The target is a DUF4440 domain-containing protein from Actinomycetes.

Target sequence: MTDIEEARQLLDHATELWIRHEMREWGRLFTEDCDFITHRGVWWRSRADNVLGHEDVPETVLAQKKNYTQTVLDIRLIAPDVVLAHTEWSWPDHVLPGAAAGEDRRGLVTMVLVRRGGRWLIRAAHNTRLNGLDDFASTG

Starting minibinder: QRSEEFKEKYREQIDQMLDLLDALAGSPPADDVDKEDIDRAYRIKEELLERLDGERAFYSLVDEMLDVLEELIRKVQRKRKKR

Structure prediction before any mutation:
Amino acid sequence: MTDIEEARQLLDHATELWIRHEMREWGRLFTEDCDFITHRGVWWRSRADNVLGHEDVPETVLAQKKNYTQTVLDIRLIAPDVVLAHTEWSWPDHVLPGAAAGEDRRGLVTMVLVRRGGRWLIRAAHNTRLNGLDDFASTG
Amino acid sequence: QRSEEFKEKYREQIDQMLDLLDALAGSPPADDVDKEDIDRAYRIKEELLERLDGERAFYSLVDEMLDVLEELIRKVQRKRKKR
């Protein structure tokens, strides 16, 4: 299996774990010293912080995770043992607690993956939400 | 410790949006359509503060709720600029 194929499998596995809400196992796909920046600019500066920031969600959110998708848009080896990836996530008809109706949410993630000890791991992830309808003025 | 630091960061973002929301609510309304959007924005703000004060902060959900609050505020601002 090529480096790119292994890195893609890592990202697919991370999405599966996230959807099933297996957050401790999801966290093990990151390096211990990882950086995760949320679409609101909150910066989790370690695996432990990243898990803490993502693991506790209301039951209504858990029930909606099955509708989430994340697709790799671009993935490239940029140095020995270093992969740069860009993904798009989509969460259609997502209903927040207290909301009257759902909305479609989308975003882009830039990720740096590294090979450490023969394993590909996520070293950094930077999530951006595509701003509501204004960013896609055609929906306006 | 780290949990309190993260809660304080979110409080700053919420406070900034609350200031904006209060300014919009205190201005002469352009028409009746702003009232529903402003009322919804206040309900979301109350929910955000309640979650941040609780034992379980639900950080990723707070991010999403802040997105909705910001969208509502921007919607009202755009409507008022068109008048």
């Amino acid at each position: 299996m090529t480096d790119i194929e292994e890195a893609r499998q890592l990202l697919d596995h991370a999405t599966e774990l996230w959807i099933r809400h297996e957050m401790r196992e999801w966290g093990r796909l990151f390096t211990e010293d990882c950086d995760f920046i949320t679409h609101r600019g909150v910066w989790w500066r370690s695996r432990a912080d990243n898990v803490l920031g993502h693991e506790d969600v209301p039951e209504t959110v858990l029930a909606q995770k099955k509708n989430y998708t994340q697709t790799v848009l671009d993935i490239r080896l940029i140095a020995p043992d270093v992969v740069l990836a860009h993904t798009e996530w989509s969460w259609p008809d997502h209903v927040l607690p207290g909301a009257a109706a759902g909305e479609d949410r989308r975003g882009l993630v830039t990720m740096v993956l590294v090979r450490r000890g023969g394993r590909w791991l996520i070293r950094a992830a930077h999530n951006t939400r595509l701003n509501g309808l204004d960013d896609f003025a055609s929906t306006g | 410790q780290r949990s309190e630091e993260f809660k304080e960061k979110y409080r700053e973002q919420i406070d900034q949006m609350l200031d904006l929301l209060d300014a919009l609510a205190g201005s002469p309304p352009a028409d009746d359509v702003d009232k529903e959007d402003i009322d919804r924005a206040y309900r979301i703000k109350e929910e955000l503060l309640e979650r941040l004060d609780g034992e379980r902060a639900f950080y990723s959900l707070v991010d999403e709720m802040l997105d909705v609050l910001e969208e509502l505020i921007r919607k009202v601002q755009r409507k008022r600029k068109k008048r």

Every structure and binding outcome here came from computation, not from experiment.

## Round 1: I44→V, L61→V

The swaps I44→V and L61→V were modelled together and appeared to enhance binding. Binder position 44, in helix 2, had lacked a steady contact, but as valine it met target G98. In helix 3, the shorter binder V61 kept target P58 and released P97. Smaller hydrophobic side chains may have let the helices settle against these loops. This design became the template, the best so far and the basis for further swaps.

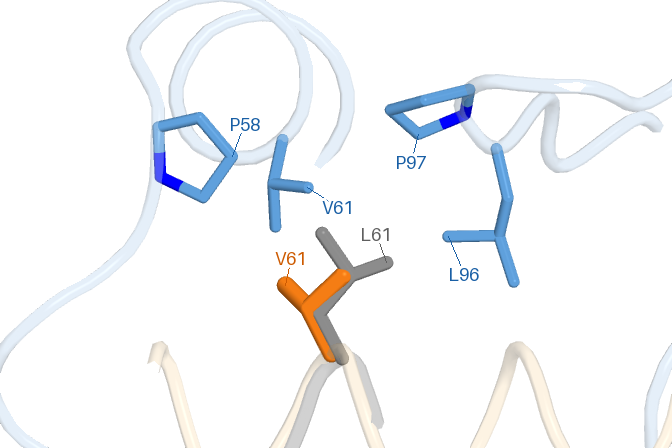
L61→V near target P58, V61, L96 and P97, with the old side chain gray, the new one orange and target residues blue. These views use one predicted model apiece and draw its polar contacts as dashes; the discussion ignores those that don't recur across predictions.

## Round 2: R40→E, R51→M, E71→R

With R40→E, R51→M and E71→R, predicted affinity improved greatly. In helix 2, binder E40 added a contact with target A99 and a hydrogen bond to the A100 backbone. Binder M51 laid a nonpolar chain on target P97, which arginine had only grazed. In helix 3, binder R71 replaced a like-charge encounter with target E103 by a salt bridge. Any of these could have contributed, and all three entered the template.

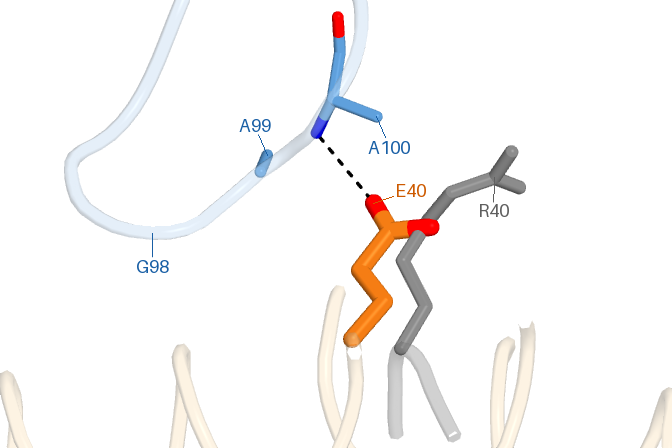
R40→E beside target G98, A99 and A100.

## Round 3: E64→S, E70→Q

Following E64→S and E70→Q in helix 3, computed affinity stayed near the template's. Binder S64 traded salt bridges with target R105 and R129 for a hydrogen bond to R105, while still touching L96. Binder Q70 lost the salt bridge to target R40. These charge pairs seemed dispensable, but neither swap was kept.

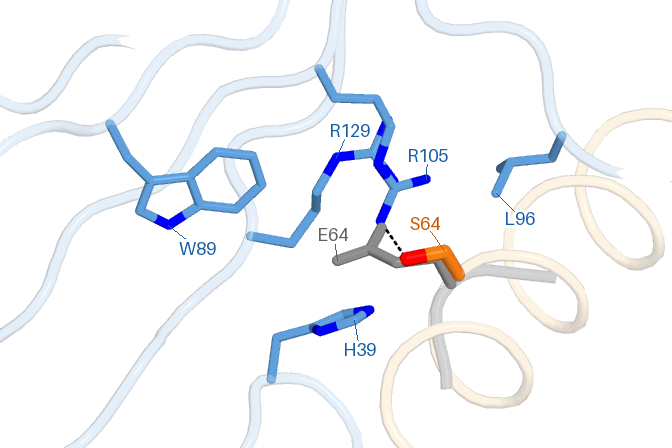
E64→S among target H39, L96, R105 and R129.

## Round 4: Y10→F, M51→W, D63→S

Introducing Y10→F, M51→W and D63→S decreased predicted affinity, so the template stood. Binder F10, in helix 1, still rested on target V42, and binder W51 covered target P58 as well as P97. In helix 3, binder D63 had hydrogen-bonded to target T38 and H39 and lain against R40, whereas serine scarcely reached the target. That loss was a plausible cause, although the bulky tryptophan could also have interfered.

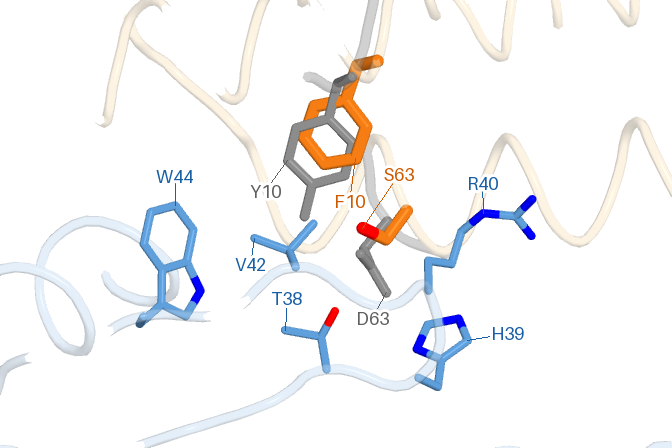
D63→S and Y10→F with target T38, H39, R40, V42 and W44.

## Round 5: V61→E, M65→E

The V61→E, M65→E variant, modelled with the target, was seemingly a much weaker binder and was dropped. These helix 3 positions had covered a nonpolar patch formed by target V57, P58, V61, L96 and P97. Binder E61 retained only target P58, binder E65 held no steady contact, and the pose shifted. Burying carboxylates without polar partners probably cost too much.

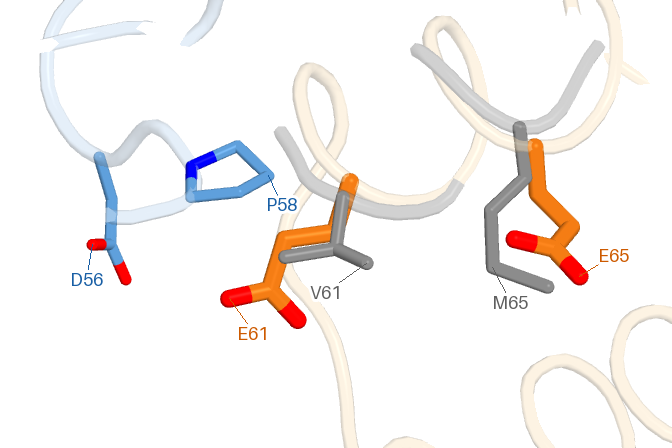
V61→E and M65→E near target D56 and P58, with the old binder laid onto the new pose.

## Round 6: Q13→D, E40→Y

Modelling Q13→D with E40→Y suggested impaired binding. In helix 1, the shorter binder D13 lost glutamine's hydrogen bond to target R40. Binder Y40 touched target A99 but gave up A100 and its backbone hydrogen bond. Either loss might have mattered, and the template was retained.

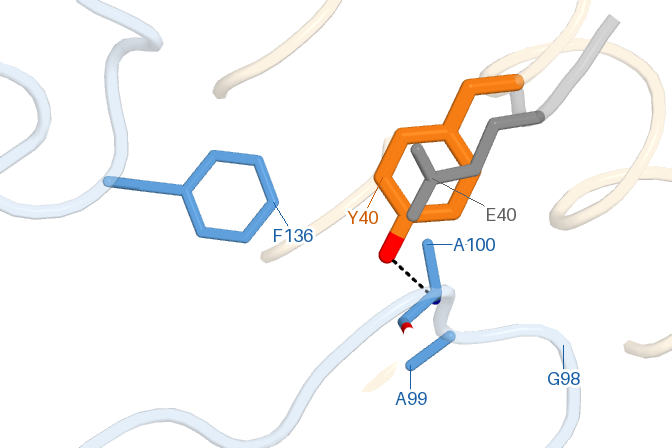
E40→Y with target G98, A99, A100 and F136.

## Round 7: K9→E, E40→R

With K9→E and E40→R, predicted affinity was maintained, and neither swap was adopted. Binder E9, in helix 1, gained a contact with target V42, while binder R40 let go of target A99 and A100. Either the effects cancelled or glutamate's hold on that loop counted for little.

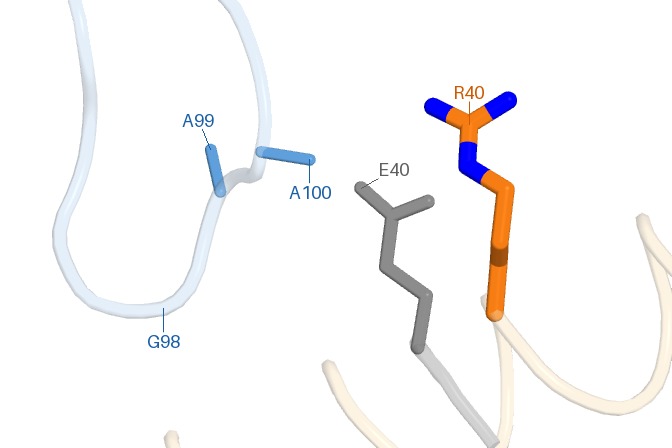
E40→R beside target G98, A99 and A100.

## Round 8: E47→I, L66→A

After E47→I and L66→A, computed affinity fell far below the template's, and the pair was discarded. Binder E47, in helix 2, had lain against target P97, and binder L66, in helix 3, against target R40. The variant could not be placed reliably on the target, so its contacts offered no explanation.

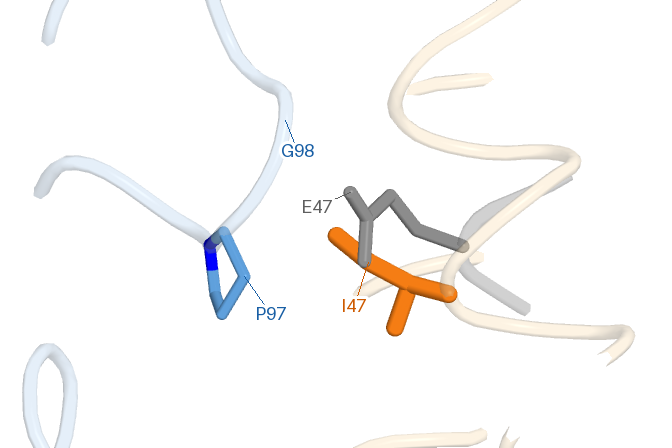
E47→I with target P97 and G98.

## Round 9: E64→D, V68→L

Introducing E64→D and V68→L into helix 3 increased predicted affinity. Binder D64 lost the salt bridge to target R129, kept the one to R105 and added a hydrogen bond to H39. Binder L68 settled on target L96 and A99, which valine had only brushed. A shorter acid and a longer hydrophobic side chain apparently fitted better together, and both joined the template.

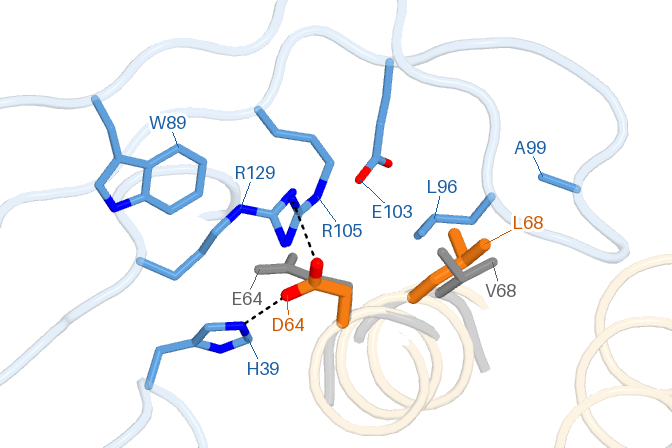
E64→D and V68→L among target H39, L96, A99, R105 and R129.

## Round 10: Y10→F, A57→S

The Y10→F, A57→S variant seemingly bound about as well as the template in the model, and was not kept. Binder F10 again met target V42, suggesting that the tyrosine hydroxyl added little. In the loop before helix 3, binder S57 stayed as marginal to target L52 and D56 as alanine had been.

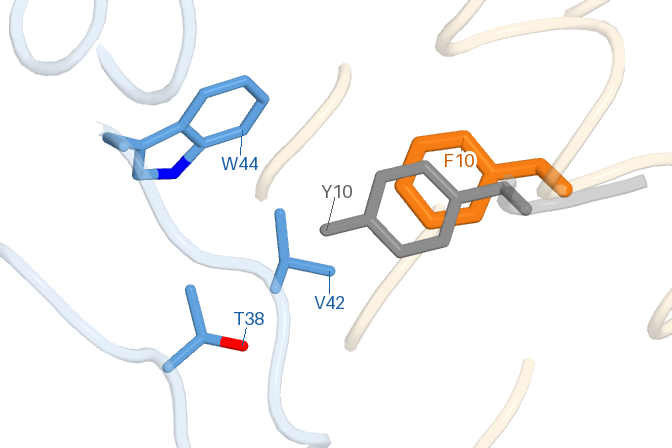
Y10→F with target T38, V42 and W44.

## Round 11: E40→L, L66→Y

Modelled together, E40→L and L66→Y appeared to impair binding, leaving the template in place. Binder L40 kept target A99 but lost A100, while binder Y66 still lay against target R40. Farther away, binder F6 in helix 1 lost target W44, D49 and L52, hinting that the swaps had altered how the binder sat.

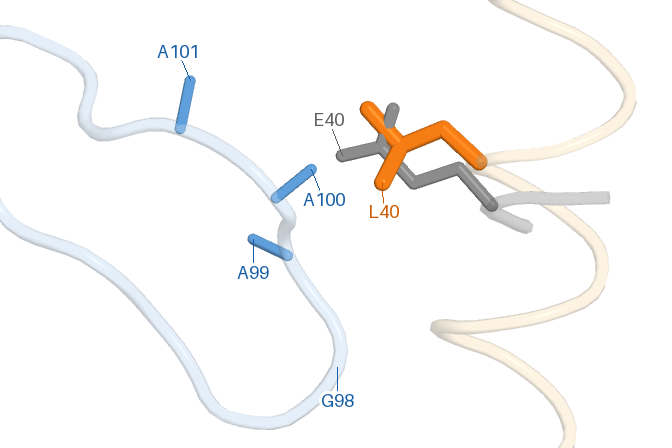
E40→L beside target G98, A99, A100 and A101.

## Round 12: R2→K, F58→H

With R2→K and F58→H, predicted affinity worsened, and both were dropped. Binder K2, in helix 1, preserved the salt bridge to target D49. In the loop, binder H58 kept target D56, V57 and P58 and added a hydrogen bond to the D56 backbone. The contacts did not explain the decline, though a more polar ring may have suited valine and proline less well.

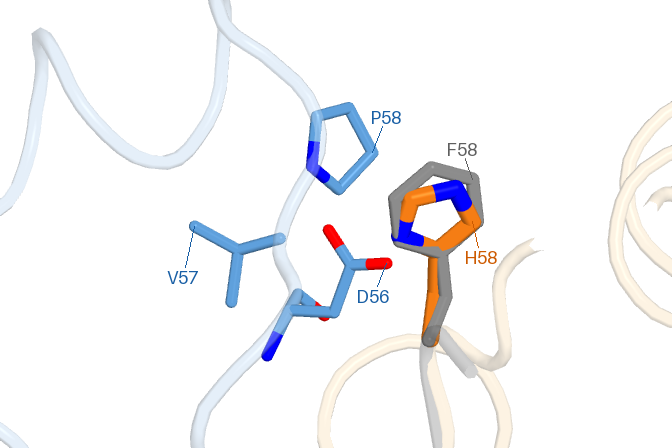
F58→H against target D56, V57 and P58.

## Round 13: F6→W, R56→K

Following F6→W and R56→K, computed affinity held level, so the template stayed. Binder W6 kept target W44, D49 and L52 and also reached V42. Binder K56, in the loop, still touched target D56 but without a salt bridge. The gain and loss may have balanced, or both may have been minor.

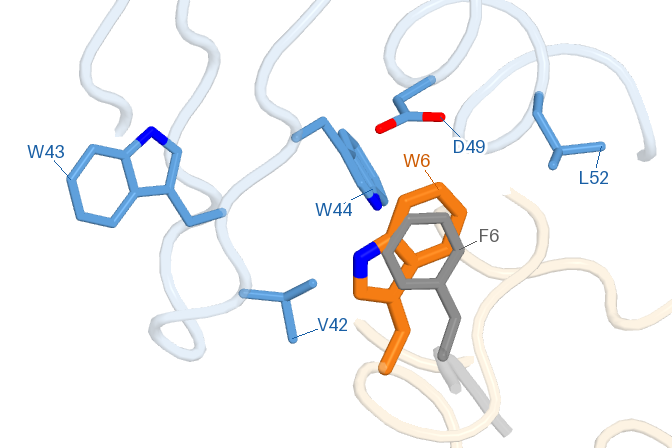
F6→W among target V42, W43, W44, D49 and L52.

## Round 14: S3→L, V61→W, D67→W

Introducing S3→L, V61→W and D67→W sharply decreased predicted affinity, and none was kept. Binder L3, in helix 1, found no steady partner. Binder W61 gained target W91 and L96 but lost P97. Binder W67, also in helix 3, exchanged a salt bridge with target R129 for packing against R40, R129 and N131. Helix 1 meanwhile lost target V42, D49 and L52 contacts, so the large rings may have pushed the binder out of place.

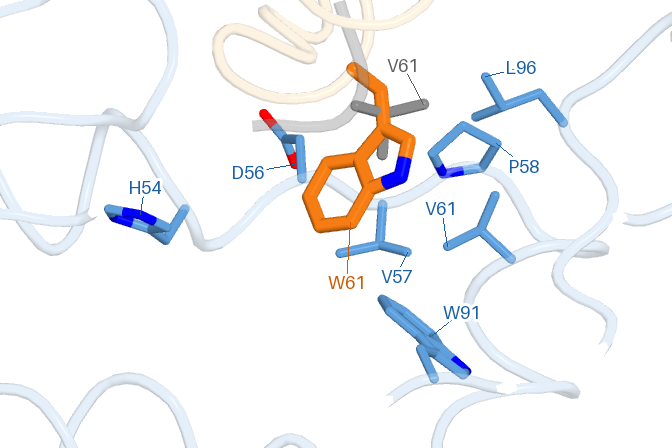
V61→W with target V57, P58, V61, W91 and L96.

## Round 15: F6→H, D64→Q

The modelled F6→H, D64→Q variant was seemingly a weaker binder and was set aside. Binder H6 touched target V42 and W44 but lost D49 and L52, which phenylalanine and tryptophan had both reached. Binder Q64 lost the hydrogen bond to target H39 and made only a hydrogen bond to R105 in place of the salt bridge. Since uncharged serine had been tolerated at 64, position 6 was a reasonable suspect.

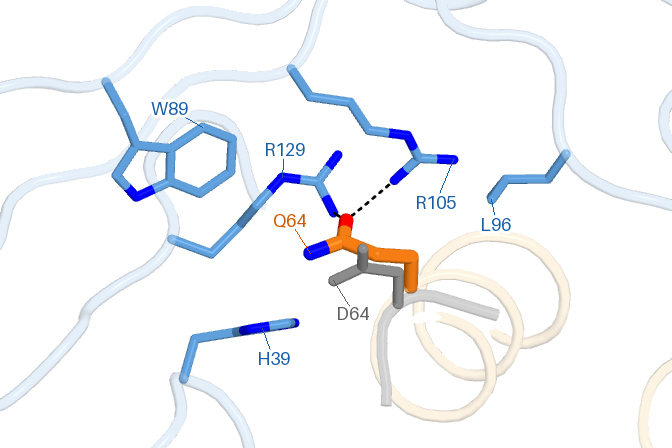
D64→Q among target H39, L96, R105 and R129.

## Round 16: R56→Y, R74→E

Modelling R56→Y with R74→E indicated impaired binding, and the template stood. Unlike arginine or lysine, binder Y56 made no steady contact with target D56. In helix 3, binder R74 had skimmed target D135, and glutamate there had no steady partner. Removing positive charge near these two aspartates may have been the cost.

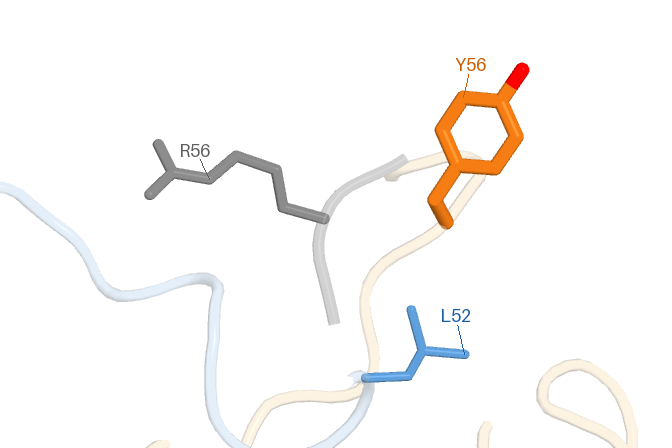
R56→Y near target L52, with the old binder laid onto the new pose.

## Round 17: A57→H, D67→N, R71→V

With A57→H, D67→N and R71→V, predicted affinity was maintained, and the swaps were not adopted. Binder H57 gained target L52, while binder N67 traded its salt bridge for packing on target H39 and R129. Binder V71 gave up the salt bridge to target E103, escaped the like charge of R129 and met F136. Neither salt bridge seemed essential when other contacts replaced it.

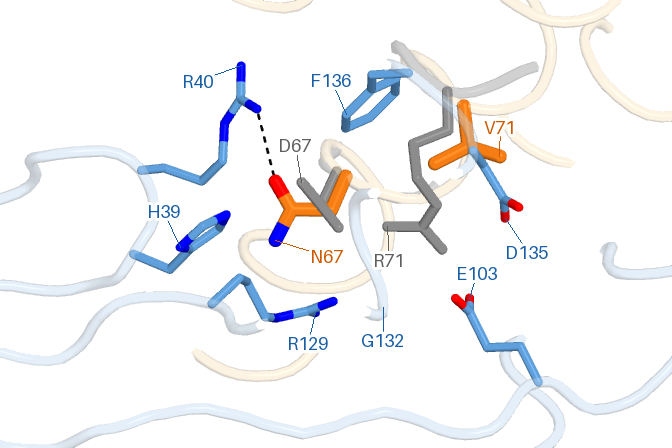
D67→N and R71→V with target H39, E103, R129 and F136.

## Round 18: Y59→L, D67→G

After Y59→L and D67→G in helix 3, computed affinity rose above the template's, and both were kept. Binder L59 held target L52 and G53, as tyrosine had. Binder G67 surrendered the salt bridge to target R129 and only grazed R40. Elsewhere, binder R2 and S3 gained target L52 and binder M51 gained target P58, although binder Y10 and Q13 lost contacts. Less bulk may have allowed a better overall fit.

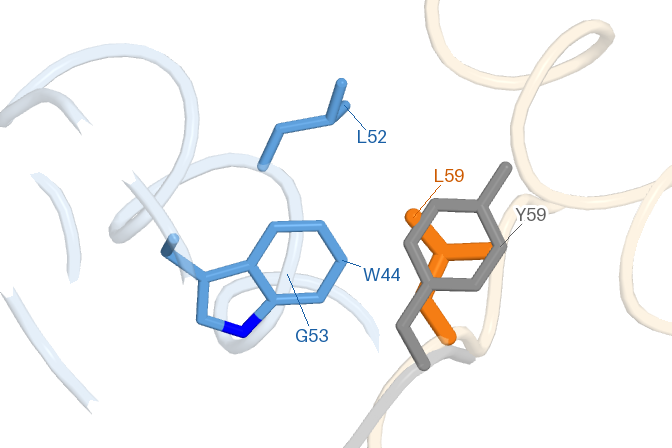
Y59→L with target W44, L52 and G53.

## What the predictions favored

The round 18 design was the best overall, with a confidently modelled interface and far stronger predicted binding than the start. It carried R40→E, I44→V, R51→M, Y59→L, L61→V, E64→D, D67→G, V68→L and E71→R.

Final sequence: QRSEEFKEKYREQIDQMLDLLDALAGSPPADDVDKEDIDEAYRVKEELLEMLDGERAFLSVVDDMLGLLERLIRKVQRKRKKR

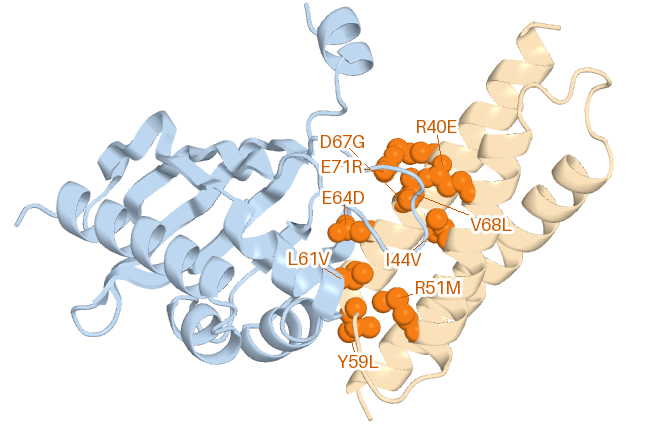
The whole final complex, with the target pale blue, the binder pale orange and side chains that differ from the start as orange spheres.

Because swaps always came in groups, each positional preference remained an inference. The predictions favored a moderately sized nonpolar surface, made of binder M51, F58, V61, M65 and L68, over the target loops bearing V57, P58, L96, P97 and A99. Binder V44 and E47 extended this contact along target P97 and G98. A second patch paired a large hydrophobic ring at binder position 6 with target W44 and L52, and binder L59 with target L52 and G53.

Around these patches, the predictions favored binder D63 by target R40, binder D64 by target H39 and R105, and a basic residue at binder position 56 by target D56. Binder E40 and R71 found partners in target A100 and E103 but seemed replaceable, and binder position 67 needed no charge.

The combinations to avoid, as modelled, were acids at binder positions 61 and 65, tryptophans at 61 and 67, and isoleucine at 47 with alanine at 66. Variants with histidine at binder position 6 or 58 also fared worse. Overall, the predictions favored side chains sized to fit these loops over added bulk or the greatest number of salt bridges.